# Reshaping a minibinder against a Pedobacter endonuclease-like protein

Target, an intein-encoded DNA endonuclease-like protein from Pedobacter (possibly a single domain): MSNATSLPFEICTKVISEVEVGEVVANLGKILEIEEAPQAYCLVIERLGEKQVIKFEKHTLLILISNENVIHMNMEGEI

Starting minibinder, 84 residues: MSSRAELRRRFRRLFRRAKEKAARYRRKLAKKGKPFPYKDFYFYMLGARAIRSLLDKLSPKHVEQILDQMENWLNFLQRQINKL

This is the structural model for those sequences.
Amino acid sequence: MSNATSLPFEICTKVISEVEVGEVVANLGKILEIEEAPQAYCLVIERLGEKQVIKFEKHTLLILISNENVIHMNMEGEI
Amino acid sequence: MSSRAELRRRFRRLFRRAKEKAARYRRKLAKKGKPFPYKDFYFYMLGARAIRSLLDKLSPKHVEQILDQMENWLNFLQRQINKL
């Protein structure tokens, strides 16, 4: 997926059924575990050094960051 | 279902709140001699920038889902601030 022309990094959107452990959800954190239930998905994510369980409706859209170089691009400017 | 204009206003409010809470968190950590976790905030700000670029491209329903995620993170950050 190519949607990086307006941003300095590579991002993509995925429906929650398509995400994988290890991916970083830009608004939430790094996915550590994924549990599918009959009407929901539960993600275990890591943020600010803590593990959190977040429940999502099926078909929820997530924004993912998939470029390891993104760490170096903007660390000094946004805080 | 919110209108596109309402979604843009909500995004701007959440983005402003993110900056304010980050600054408060940074100040409280500095007062305790602790390092600021730049990586976590960088990823959040990247998400906010991505949403800004996609506000008019994603469906209103998807925008609402993403804004709820932004707010979930801000509520979590507030809890972290309160622990300091």

The site lay across the target's strands and adjoining loops. It included hydrophobic residues such as Leu28 and Leu61 to Ile63, and a more charged patch around Arg47, Leu48 and Glu50. The binder met it mainly with its second and third helices. All structures and binding effects described here were computed, not measured.

Each mutant was compared with the parent sequence, meaning the best design up to that point. All swaps were in the binder.

## Y38N/L46S

In helix 2, Tyr38 lay against target Ile79 and Leu46 against target Phe9. The mutant was predicted to bind about as tightly as the parent sequence and was not kept. Asn38 found no stable partner, while Ser46 still touched Phe9. Neither large side chain seemed essential here, although a new hydrogen bond from binder Gln80 to target Glu50 may have offset a loss.

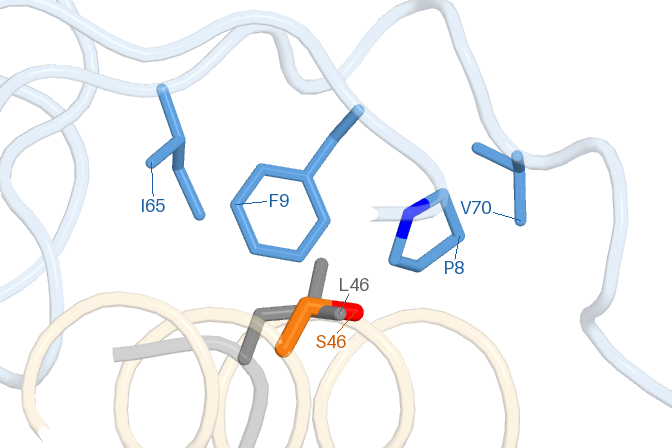
L46S beside target Phe9, Ile65 and Val70, with the old side chain gray, the new one orange and target residues blue. The close-ups each come from a single predicted structure, whose polar contacts are dashed; the text goes by what most predictions agree on, which may be fewer bonds.

## D40E/Y42R

Asp40 packed against target Leu48 and hydrogen-bonded to its backbone, while Tyr42 rested on target Val70 and Ile71. Predicted binding was essentially unchanged, so the parent sequence stayed. Glu40 preserved both interactions, and Arg42 moved to target Met73 and Asn74. This loop region apparently allowed more than one arrangement.

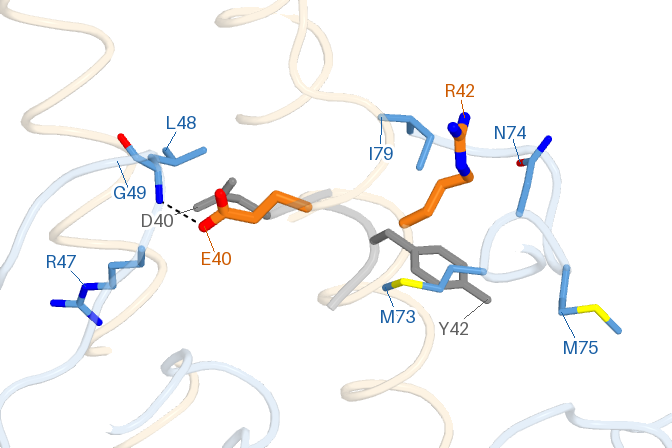
Y42R and D40E with target Arg47, Leu48, Met73 and Asn74.

## Y38F/Y44M

Tyr38 contacted target Ile79, and Tyr44, further along helix 2, contacted target Asn27. Together the swaps were predicted to improve binding, and this mutant became the parent sequence.

Phe38 only grazed target Glu76, and Met44 only brushed target Ala26 and Asn27. Binder Phe43 shifted from target Ile71 to Ile65. Flexible methionine may have let the helix settle better, but such light contacts did not explain the gain, and neither swap was tested alone.

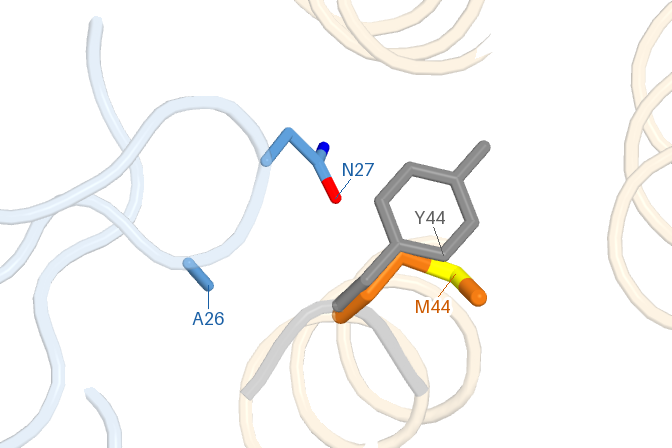
Y44M next to target Ala26 and Asn27.

## K39E/Y42R/G47A

Lys39 had no persistent partner, Tyr42 now lay on target Met75, and Gly47 sat just within reach of target Ala26, Asn27 and Ile63. This mutant was predicted to bind more weakly and was dropped. Glu39 remained free, Arg42 turned to target Phe9, and Ala47 pressed against target Ala26 and Asn27. Since Y42R had been tolerated earlier, crowding by the added methyl or the charge reversal at 39 seemed likelier causes.

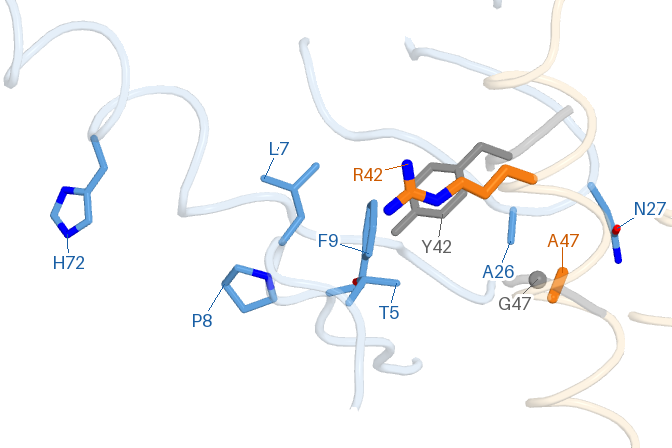
Y42R and G47A with target Phe9, Ala26 and Asn27.

## Y25Q/L46A/F76L

Tyr25 in helix 1 touched target Leu48, and Leu46 touched target Phe9 and Ile65. Phe76 in helix 3 spanned target Arg47, Leu48, Glu50 and Gln52. The swaps were predicted to impair binding severely and were discarded.

The binder shifted on the target. Gln25 lost contact, Ala46 touched target Phe9 and Val70, and Leu76 reached only target Gln52. Binder Gln65 also lost its hydrogen bond to the target Leu61 backbone. Shrinking several hydrophobic side chains at once probably removed too much support.

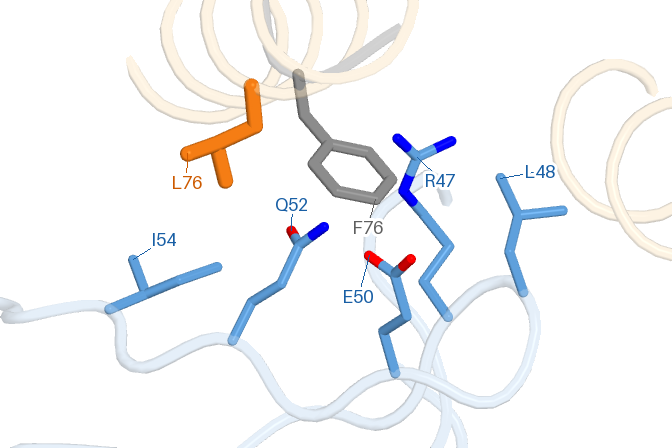
F76L among target Arg47, Leu48, Glu50 and Gln52.

## K19V/N72A

Lys19 in helix 1 made no lasting contact, whereas Asn72 in helix 3 hydrogen-bonded to target Arg47. Much weaker binding was predicted, and the parent sequence was retained. Neither new residue engaged the target. Alanine's side chain cannot accept a hydrogen bond from arginine, making that loss the most direct explanation, though valine might also have unsettled helix 1.

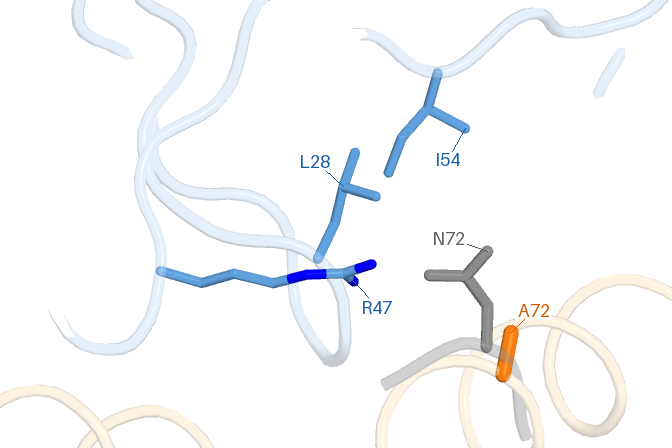
N72A near target Leu28, Arg47 and Ile54.

## A23D/I51H/Q69F

Ala23 had no steady target partner, and Ile51 lightly touched target Asn27 and Ile63. Gln69 lay on target Leu28 and Phe56 and hydrogen-bonded to the target Leu61 backbone. The mutant was predicted to bind far more weakly and was set aside.

Asp23 made no contact, and His51 gained a hydrogen bond to Asn27. Phe69 added packing on target Leu62, but the bonds to Leu61 from both position 69 and binder Gln65 disappeared. A ring probably could not replace an amide that satisfied the strand's backbone, although the other swaps may have contributed.

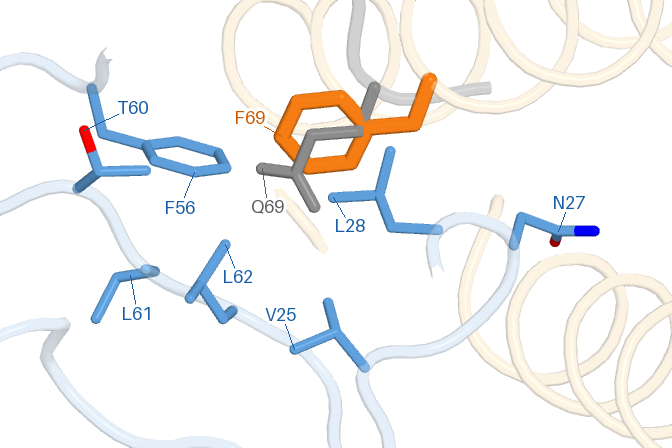
Q69F with target Leu28, Phe56, Leu61 and Leu62.

## Y42V/L46M/H62V

Tyr42 contacted target Met75, Leu46 target Phe9 and Ile65, and His62 target Leu61. The combination was predicted to impair binding strongly and was not adopted. All kept their partners, and Met46 also reached target Val70 and Met75. However, binder Gln65 let go of target Thr60 and the Leu61 backbone. Valine is a poor helix former, and at 62 it may have disturbed the nearby glutamine.

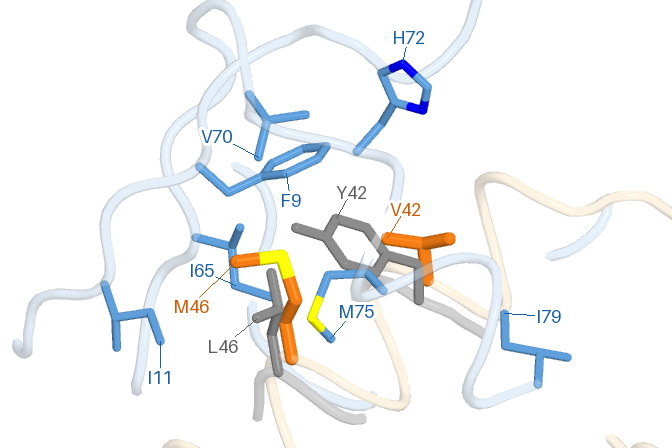
L46M and Y42V with target Phe9, Ile65, Val70 and Met75.

## K19R/F76V

Lys19 was free of the target, while Phe76 covered the patch from target Arg47 to Gln52. This pair was predicted to bind much more weakly, leaving the parent sequence in place. Arg19 stayed free, Val76 held only Arg47, and binder Pro37 came off target Leu48. With the swap at 19 being conservative, the likelier fault was that valine was too short for this patch.

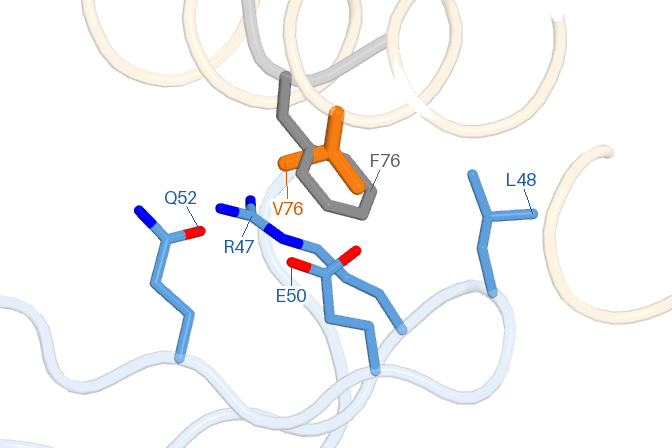
F76V facing target Arg47, Leu48, Glu50 and Gln52.

## Y42E/I51H

Tyr42 rested on target Met75, and Ile51 skimmed target Asn27 and Ile63. Binding was predicted to weaken, and the swaps were not kept. Glu42 lay against target Val70 and Met75, His51 again hydrogen-bonded to Asn27, and binder Phe43 left target Ile65. Placing polar groups against hydrophobic residues may have cost more than the new bond returned.

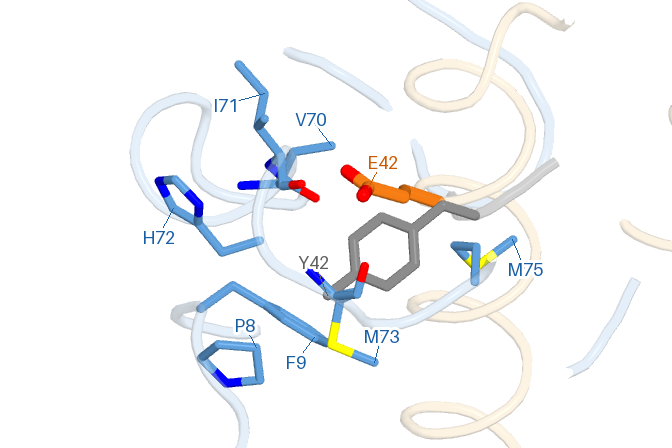
Y42E near target Val70, Met73 and Met75.

## D40N/F76V/Q80N

Asp40, Phe76 and Gln80 all touched target Leu48, with Asp40 also bonding to its backbone and Phe76 extending to target Arg47, Glu50 and Gln52. The prediction was for far weaker binding, and the mutant was dropped. Asn40 and Asn80 still touched Leu48, but the hydrogen bond was gone. Val76 again reached only Arg47, strengthening the suspicion that this position needed a larger side chain.

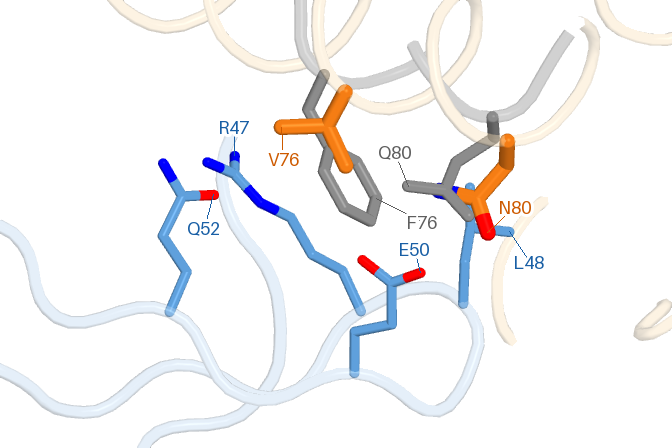
F76V and Q80N with target Arg47, Leu48, Glu50 and Gln52.

## R49Y/Q80Y

Arg49 in helix 2 had no regular partner, and Gln80 lay against target Leu48. The two tyrosines were predicted to impair binding and were not carried forward. Tyr49 made no steady contact, whereas Tyr80 packed against target Leu48 and Glu50 and bonded to the Leu48 backbone. These added contacts did not account for the decline.

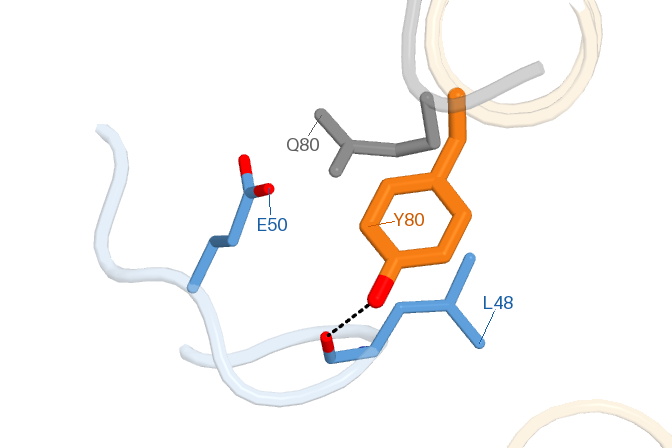
Q80Y beside target Leu48 and Glu50.

## I66L/F76L

In helix 3, Ile66 touched target Ile63, and Phe76 lay across target Arg47, Leu48, Glu50 and Gln52. No clear change in binding was predicted, so the parent sequence stood. Leu66 spread over target Leu61, Leu62 and Ile63, while Leu76 retained Arg47 and Leu48. Either leucine was adequate at 76 or a gain at 66 masked its cost. F76L alone therefore seemed unlikely to explain the large drop with Y25Q/L46A/F76L.

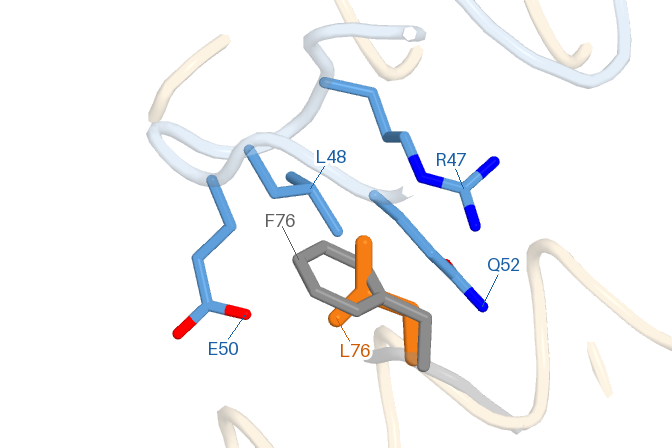
F76L against target Arg47, Leu48, Glu50 and Gln52.

## Y25L/F36Y/L77M

Tyr25 packed against target Leu48, Leu77 just reached it, and Phe36 in the loop before helix 2 had no stable partner. The mutant was predicted to bind more weakly and was discarded. None of the new residues held the target. As with Y25Q, position 25 lost Leu48, suggesting that tyrosine's reach mattered, though neither swap there was isolated.

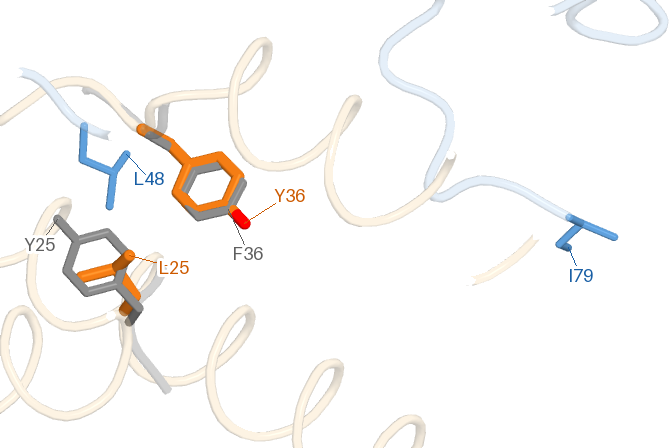
Y25L and F36Y with target Leu48 and Ile79.

## F38Y/D40E/I66L

Phe38 grazed target Glu76, Asp40 touched target Leu48 and bonded to its backbone, and Ile66 contacted target Ile63. This mutant was predicted to bind more tightly and became the parent sequence.

The restored Tyr38 lay on target Met75. Glu40 stayed against Leu48 without the hydrogen bond, which was evidently dispensable here. Leu66 again covered target Leu61 to Ile63, and binder Ile51 settled onto Ile63. Fuller packing along this hydrophobic strand was a plausible reason, but no single swap could be credited.

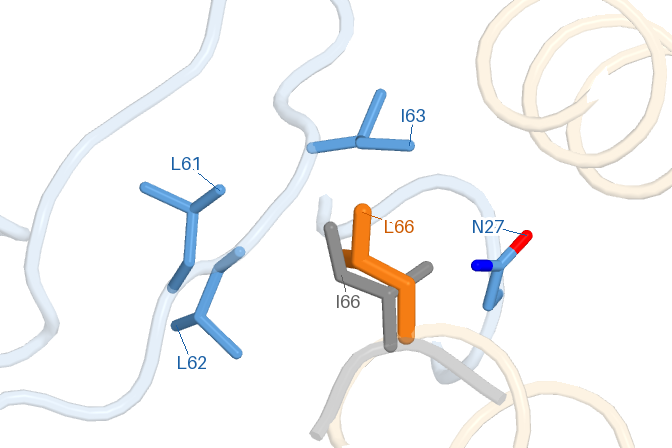
I66L along target Leu61, Leu62 and Ile63.

## R49Y/Q65R

Arg49 had no steady contact, while Gln65 packed against target Thr60 and bonded to the target Leu61 backbone. The swaps were predicted to impair binding and were not retained. Tyr49 again found no partner, Arg65 only brushed target Glu57, and binder Leu66 slipped off Leu61. Losing the glutamine's grip was a likely cause, but R49Y had now appeared in two weaker mutants and may have shared the cost.

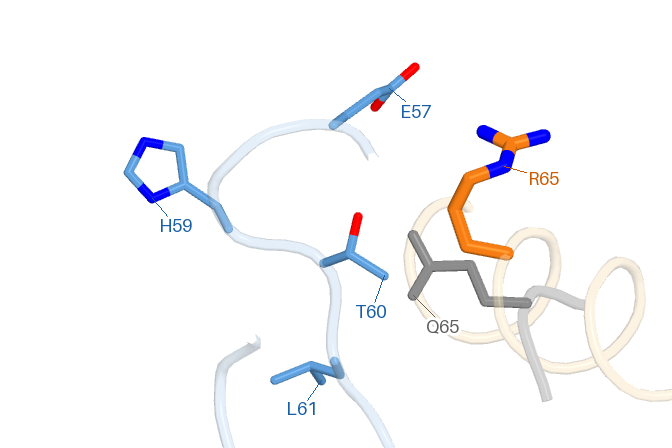
Q65R near target Glu57, Thr60 and Leu61.

## E40Y/R79K

Glu40 rested on target Leu48, and Arg79 sat near the like charge of target Arg47. The mutant was predicted to bind about as well as the parent sequence, which was kept. Tyr40 touched both Arg47 and Leu48, Lys79 stayed clear of the target, and binder Gln80 bonded to target Glu50. The lack of a gain suggested that the charge repulsion had been minor.

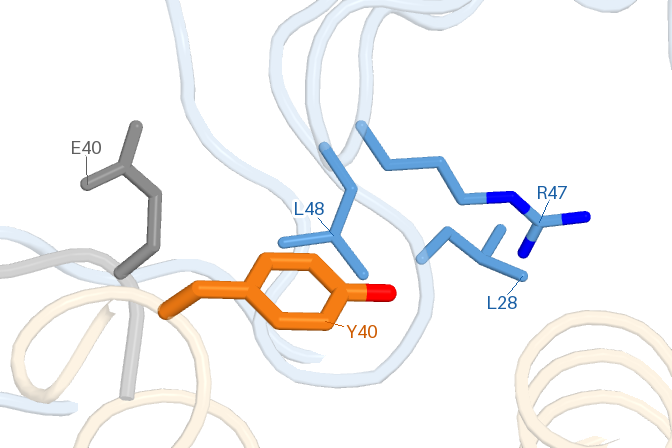
E40Y with target Leu28, Arg47 and Leu48.

## The final design

The best design came from the F38Y/D40E/I66L mutant: MSSRAELRRRFRRLFRRAKEKAARYRRKLAKKGKPFPYKEFYFMMLGARAIRSLLDKLSPKHVEQLLDQMENWLNFLQRQINKL

With position 38 back to tyrosine, it differed from the start by D40E/Y44M/I66L. It was predicted to bind more tightly than the starting design, with a confidently modelled interface in which the backbones of binder Met44 and target Ala26 shared a hydrogen bond.

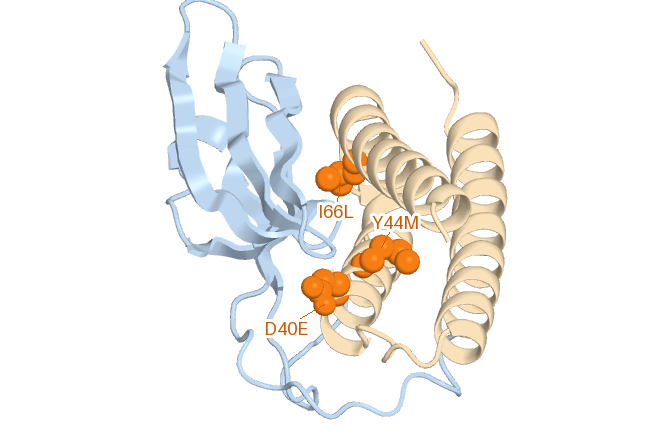
The final complex, with the target pale blue, the binder pale orange and side chains that differ from the start as orange spheres.

## What this target wants

Because swaps came in groups, the preferences at individual positions remained inferences. Along target Leu61 to Ile63, the predictions favored hydrophobic packing from binder Leu66, Ala50 and Ile51, with Gln65 and Gln69 supplying amides to the Leu61 backbone. Nearby, binder Trp73 covered target Asn27 and Leu28, and the favored designs had Met44 beside that loop and Phe43 on target Ile65.

At the other patch, the predictions favored binder Asn72 bonding to target Arg47, Tyr25 reaching target Leu48, and a large hydrophobic side chain at 76, either phenylalanine or, alongside Leu66, leucine. Binder Lys83 kept a salt bridge to target Glu50. Positions 38, 40 and 79 appeared more permissive, while 42 and 46 depended on context.

The predictions argued against removing the amides at 65, 69 or 72, shortening Tyr25, and introducing Val76, His51 or Tyr49. Extra contacts did not rescue mutants that lost the hydrogen bonds to the target's Leu61 backbone.